Biochemist: The target is an HNH endonuclease from an unclassified Variovorax.

Target sequence: MRASQFKIQFLRRRAFAAQDGLCYYCLQPMGRHVTAEHLVARADGGRNTRSNIVAACRRCSASRHALFPAEAPDPETYQAFVLLMRKAGLWPIERP

Starting minibinder: MKERVYELIEKFEIAAKDLEEAAKEKGVDTKEFNDYIAELKALIKKLRKIVDEAEEDDEEAKREFIKIIARIFIVIAKLDKILVKN

Predicted complex (target, then binder):
Amino acid sequence: MRASQFKIQFLRRRAFAAQDGLCYYCLQPMGRHVTAEHLVARADGGRNTRSNIVAACRRCSASRHALFPAEAPDPETYQAFVLLMRKAGLWPIERP
Amino acid sequence: MKERVYELIEKFEIAAKDLEEAAKEKGVDTKEFNDYIAELKALIKKLRKIVDEAEEDDEEAKREFIKIIARIFIVIAKLDKILVKN
């Protein structure tokens, strides 16, 4: 009954450990605010599986939807964007 | 910070030229491609103008840089997808 919520939390924690505590997008250490991110969105048929769940910091996750409300880039493209913005000194966004 | 943004602008300009060259090599001359390439060039020009005019600690300008760069990224991705299809 609560299995789907438990599974997502479990997968997030596994991803966090597999990523050595680093955010999937910005590659910086994550603190208390960690989100589960689907590599393939649920709207596109993505499921709660080990291969489809990564851990990201809340700031990067929130910024993705704030910057791309109509059509968000896939996670790999967004990762490239975030890293490029960090190199330019523009990341993180204080209030996305 | 502005120096690093100018470096990024240069990379976008190179990307635009590379995309045009790749389109010529593949014979891609569609309205869809030409509209996106025109938008890309306009966004780069707009970004340079805003960066030129911004003061060092202008947080509103910084947010605008990020929004324009975000759109540039989407447009480049669409252009790449068109060229891969062909």

Structural biologist: Every structure and outcome here is computed, and none is measured.

Biochemist: The first mutant is I69->E/A70->L, in binder helix 3. I69 touches target M85, and A70 touches target F68 and F81. Is predicted binding stronger or weaker?

Structural biologist: Far weaker, with no reliable modelled complex. A charge and extra bulk against this hydrophobic surface could each be responsible.

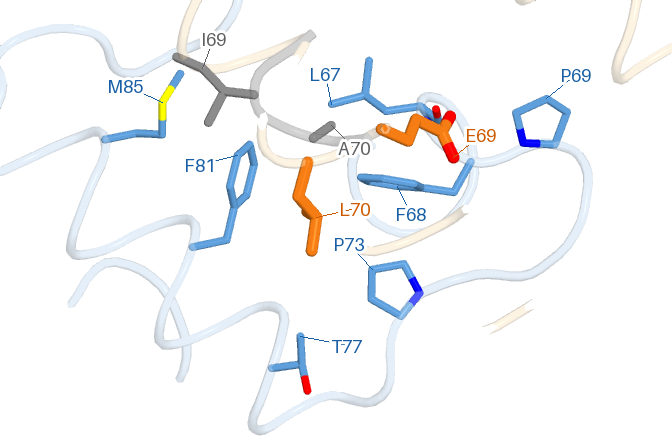
I69->E/A70->L near target F68, F81 and M85, with old side chains gray, new ones orange and target residues blue. Only one of the repeated predictions is pictured each time, with dashes for its possible hydrogen bonds; the discussion ignores those that don't recur across predictions.

Biochemist: In the starting design, R4 meets target A88, and F73 lies against target T77, A80, F81 and L84. Predict how R4->N/F73->W affects complex formation.

Structural biologist: It is predicted to be about unchanged. N4 still meets A88, and W73 keeps those partners except T77, so another aromatic ring seems acceptable. The starting design stays.

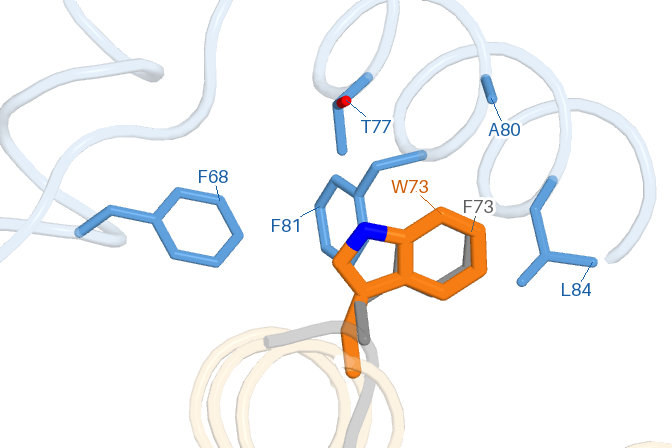
F73->W near target T77, A80, F81 and L84.

Biochemist: What's the verdict on V5->K/L8->Y/R63->N? In helix 1, V5 touches target L90 and L8 target L84, while R63 in helix 3 grazes target I93 and R95.

Structural biologist: Unfavorable: much weaker predicted binding. Y8 keeps L84 and hydrogen-bonds to the backbone of target A88, but K5 loses L90; N63 changes little. Charge and bulk may suit this nonpolar patch poorly.

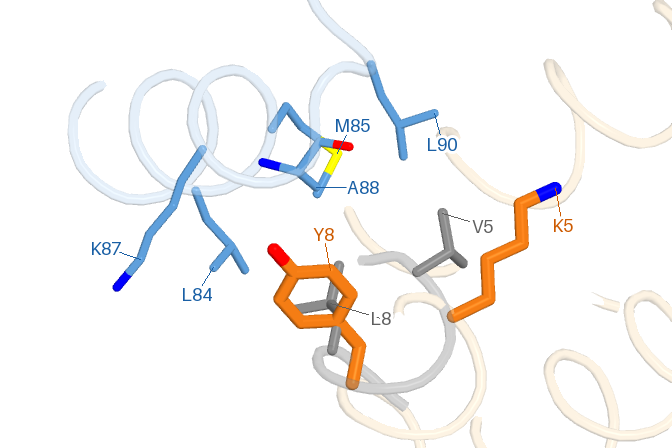
V5->K/L8->Y near target L84, A88 and L90.

Biochemist: With V5->I/L8->A at those same helix 1 contacts, would binding get stronger?

Structural biologist: Yes, it is predicted to. A8 still reaches target L84, I5 brushes target A88 and L90, and binder I69 gains target F81. Perhaps alanine lets the helices settle closer, though neither replacement is isolated. This becomes the best design so far.

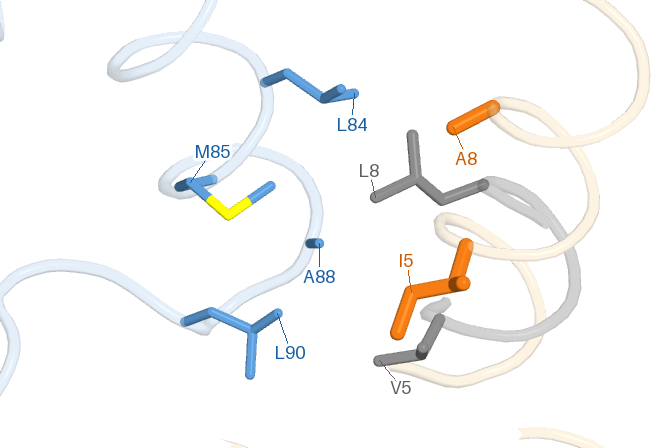
V5->I/L8->A near target L84, A88 and L90.

Biochemist: Binder K11 sits near the like-charged target K87. I66 touches target L67, M85, L90 and I93, and A70 target F68 and F81. Say what K11->D/I66->T/A70->I does.

Structural biologist: It loosens the predicted interaction. D11 finds no lasting partner, T66 keeps only M85 and I93, and binder I74 loses target P73. I70 retains both aromatic neighbors but may crowd them.

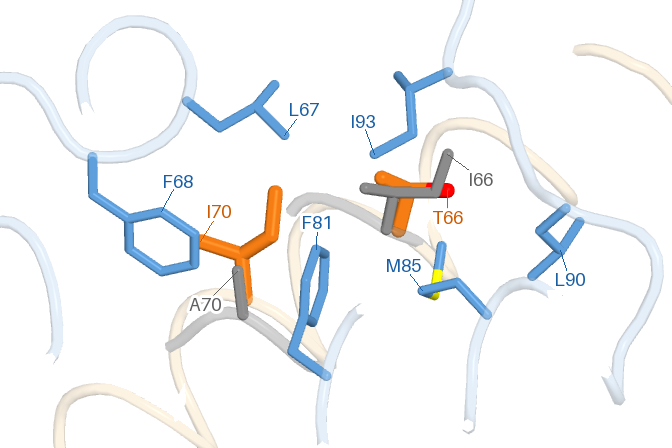
I66->T/A70->I near target L67, F68, F81, M85, L90 and I93.

Biochemist: Would ordering F12->I/K62->Q/I66->K give me a better binder? F12 grazes target L84, K62 rests on target L90, and I66 fills that hydrophobic patch around target M85.

Structural biologist: No, a far worse one by prediction, with no dependable placement on the target. Burying a charge at binder position 66 is a plausible cause.

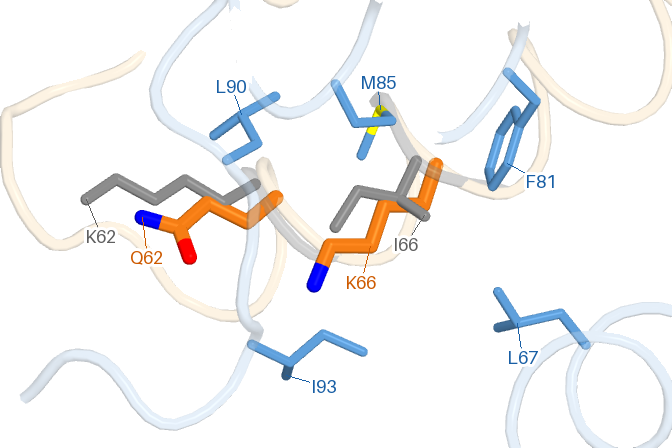
K62->Q/I66->K near target L67, M85, L90 and I93.

Biochemist: Take K11->D/A70->I alone, again facing target K87 and the target's F68 and F81. Stronger or weaker than the best design so far?

Structural biologist: Weaker, as modelled, even with I66 retained. D11 remains unpaired, binder I66 loses target L67, and binder I74 loses target P73. The bulkier I70 may prop helix 3 away.

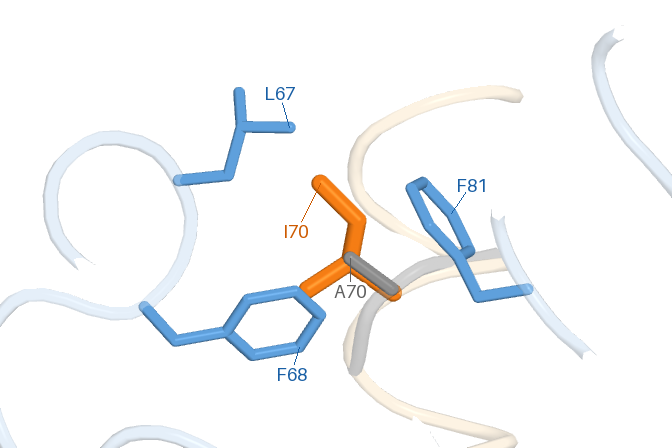
A70->I near target L67, F68 and F81.

Biochemist: R4 touches target K87 and A88, F65 touches target L90, and K78 forms a salt bridge with target E71. Predict complex formation for R4->Y/F65->E/K78->Y.

Structural biologist: It is expected to be roughly unaffected. Y4 keeps its neighbors without repelling K87, while E65 and Y78 barely reach theirs. Binder K81 takes over the bridge to E71, which may compensate. Nothing is carried forward.

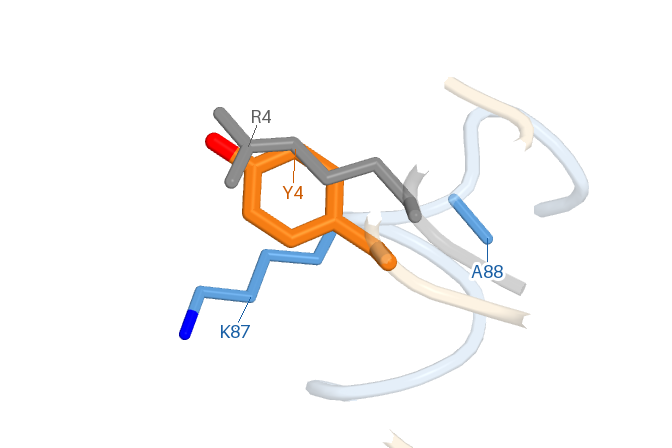
R4->Y near target K87 and A88.

Biochemist: What's the verdict on E25->A/I66->T/I74->V? E25 has no lasting target contact, I66 sits in the target's M85 patch, and I74 touches target F68 and P73.

Structural biologist: Indifferent: no real predicted change. A25 stays uninvolved, T66 keeps only M85, and V74 only F68. Binder F12 and I69 now pack against target L84, possibly offsetting those losses.

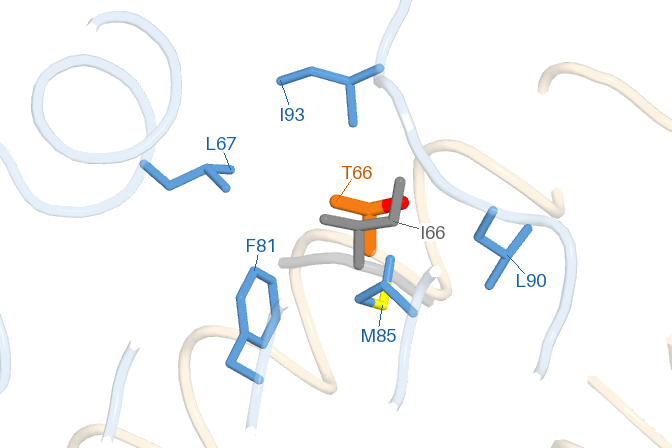
I66->T near target L67, M85, L90 and I93.

Biochemist: Would I66->T/V84->A strengthen binding? I66 occupies the same patch, and the binder's V84 has no regular target partner.

Structural biologist: No, predicted binding stays about level. T66 holds target L67 and M85, and binder I69 gains target L84. Threonine, branched like isoleucine, seems tolerated, but neither of these last two mutants is kept.

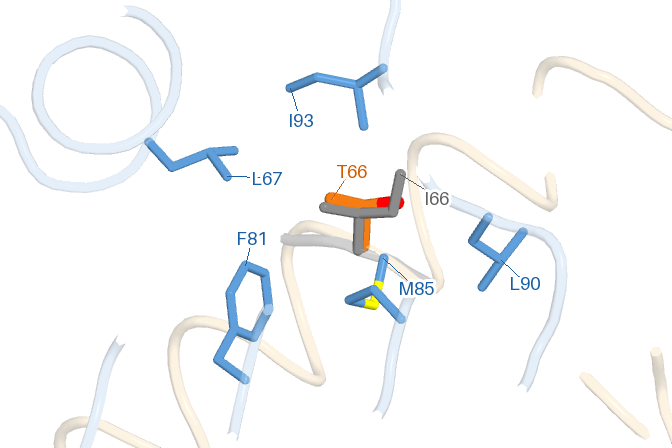
I66->T near target L67, F81, M85, L90 and I93.

Biochemist: Say what I66->V/F73->L does, with I66 in that patch and F73 spanning target T77, A80, F81 and L84.

Structural biologist: The modelled interaction loosens. V66 touches target F81, M85 and I93, L73 loses T77 and L84, and binder I69 loses F81. Since position 66 tolerates the similarly sized threonine, I suspect the missing aromatic ring.

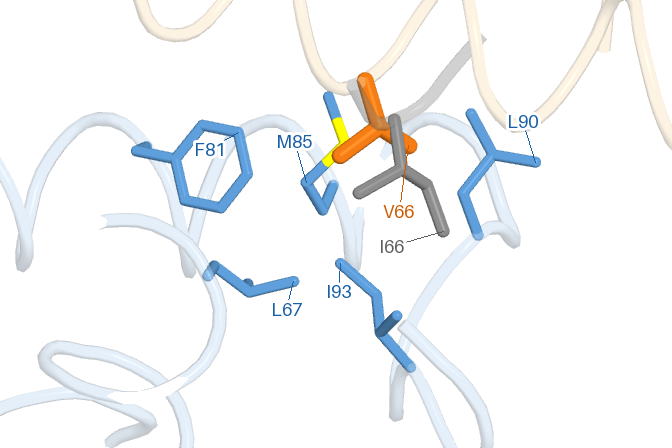
I66->V near target L67, F81, M85, L90 and I93.

Biochemist: Would E7->D/A8->M/K62->V be a better binder to order? E7 skims target K87, A8 meets target L84, and K62 meets target L90.

Structural biologist: No, it is predicted to be worse. M8 keeps L84, but D7 and binder R4 lose K87, V62 hardly reaches L90, and binder F65 loses it. Methionine may push helix 1 outward, or valine may be too short.

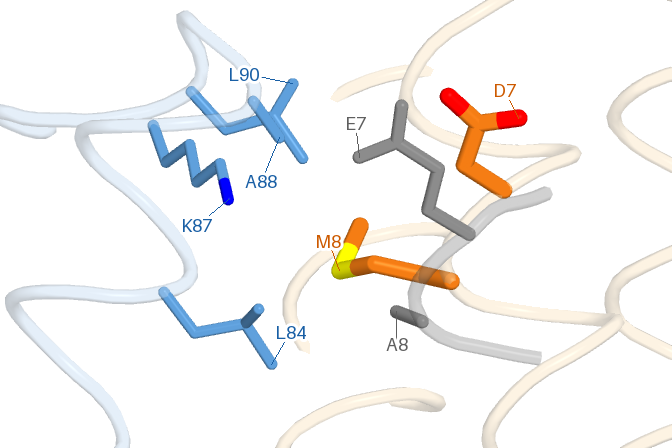
E7->D/A8->M near target L84, K87, A88 and L90.

Biochemist: I66->W/I74->L alters the contacts with the target's M85 patch and with its F68 and P73. Stronger or weaker?

Structural biologist: Much weaker in the prediction, which gives no trustworthy complex. Tryptophan is probably too large for the patch, although L74 could contribute.

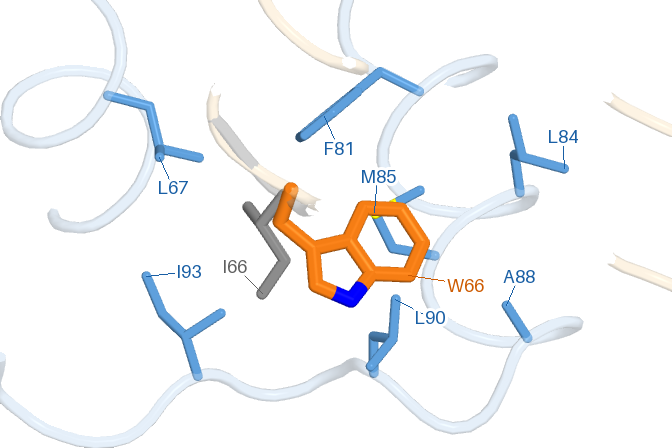
I66->W laid onto the earlier design's pose, near target L67, M85, L90 and I93.

Biochemist: Predict complex formation for E7->D/I69->K. E7 lightly touches target K87, and I69 lies against target F81 and M85.

Structural biologist: It is predicted to be strongly disfavored, and no convincing arrangement emerges. Both mutants with a charge at binder position 69 fare this way, suggesting that it needs a hydrophobic side chain.

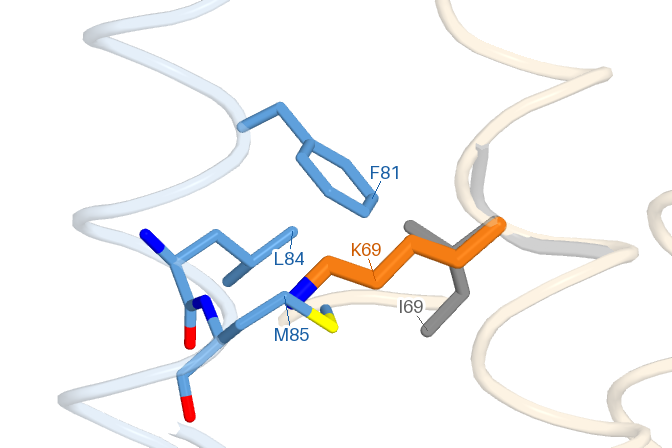
I69->K laid onto the earlier design's pose, near target F81, L84 and M85.

Biochemist: And the verdict on M1->G/R63->Q/F73->H? M1 touches target L90, R63 now has no stable partner, and F73 covers the target helix from T77 to L84.

Structural biologist: Unfavorable: far weaker predicted binding, without a credible binding position. Histidine is smaller and more polar than phenylalanine or tryptophan, so it may cover that surface poorly. Losing M1 could also matter.

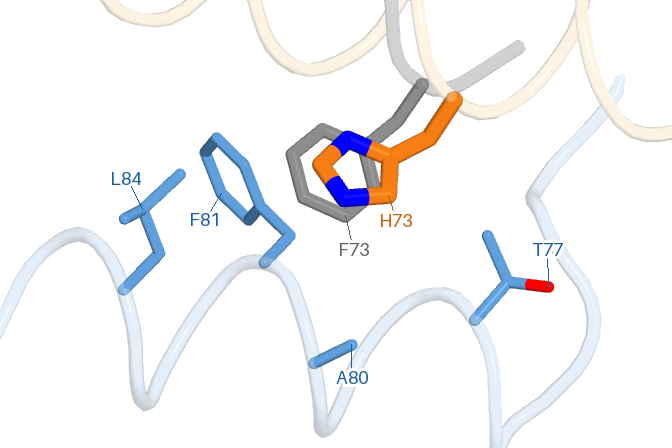
F73->H near target T77, A80, F81 and L84.

Biochemist: If the binder carried K11->D/F12->L/E53->N, would binding get stronger? K11 is near target K87, F12 grazes target L84, and E53 in helix 2 makes no lasting contact.

Structural biologist: Yes, according to the prediction. D11 forms a salt bridge with K87, L12 packs against L84, and N53 stays uninvolved. Binder R4 hydrogen-bonds to the backbone of target R86 and K87, and binder A8 gains target A88, though M1 loses target L90.

Turning repulsion into attraction probably helps, but D11 went unpaired alongside A70->I, so its benefit seems to depend on the surrounding packing. This is now the best design so far.

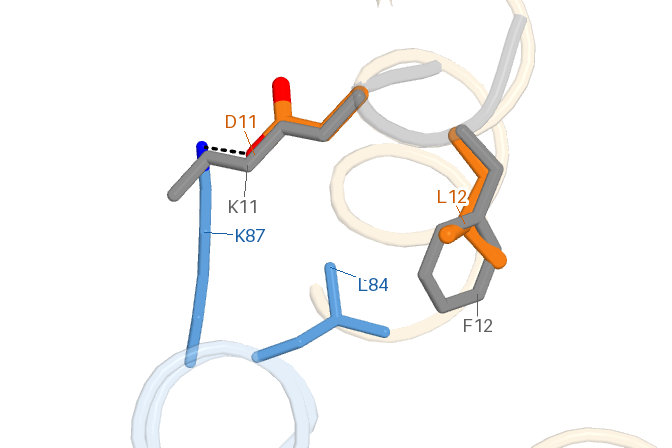
K11->D/F12->L near target L84 and K87, with the old binder laid onto the new pose.

Biochemist: Say what A8->V/I74->F/A77->I does to that design. A8 touches target L84 and A88, I74 target F68, and A77 target P73 and T77.

Structural biologist: It greatly loosens the predicted interaction. V8 keeps its partners and binder I66 gains some, but F74 and I77 only graze the target. Binder L12 loses target L84, and F73 loses target T77. The larger side chains may together hold the surfaces apart.

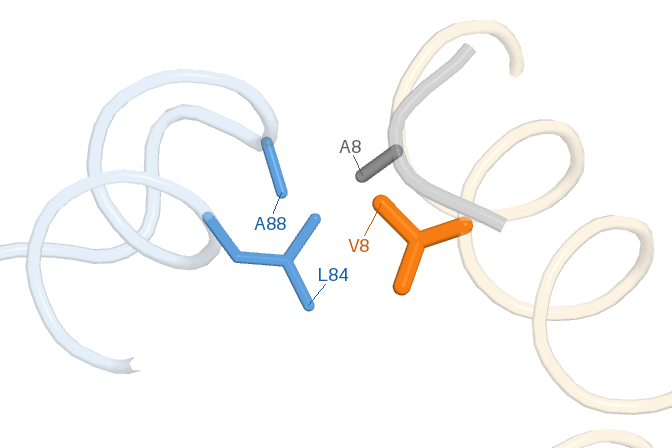
A8->V near target L84 and A88.

Biochemist: Which design is best overall?

Structural biologist: The one carrying V5->I/L8->A/K11->D/F12->L/E53->N. It is predicted to bind far better than the start, with a confidently modelled interface.

Final sequence: MKERIYEAIEDLEIAAKDLEEAAKEKGVDTKEFNDYIAELKALIKKLRKIVDNAEEDDEEAKREFIKIIARIFIVIAKLDKILVKN

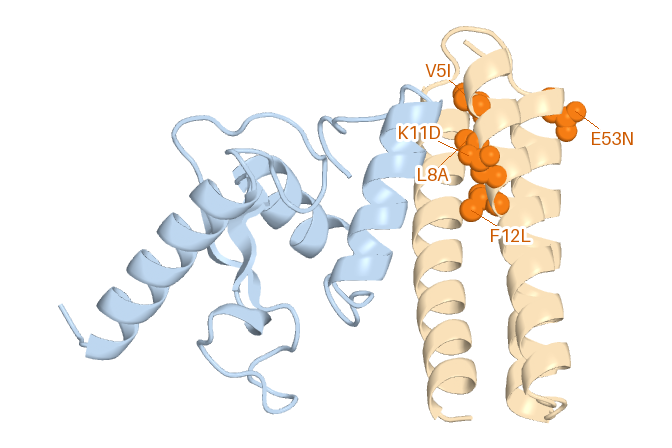
The final complex, with the target pale blue, the binder pale orange and side chains that differ from the start as orange spheres.

Biochemist: What does this target want from a binder?

Structural biologist: The predictions favor a close hydrophobic fit from helix 3: I69 against target F81 and M85, a large aromatic at 73 across target T77 to L84, and isoleucine or threonine at 66 by target M85. Binder K62 and F65 cover target L90, and I74 meets target F68. Alanine is favored at binder positions 8, 70 and 77, with L12 against target L84.

At the edges, binder D11 pairs with target K87, K78 pairs with target E71, and R4 bonds to the target backbone, though positions 4 and 78 appear more adaptable.

The predictions argue against charges at binder positions 66 and 69, tryptophan at 66, leucine or histidine at 73, and added bulk at the alanine sites. Every mutant combines replacements, so these individual preferences remain inferences.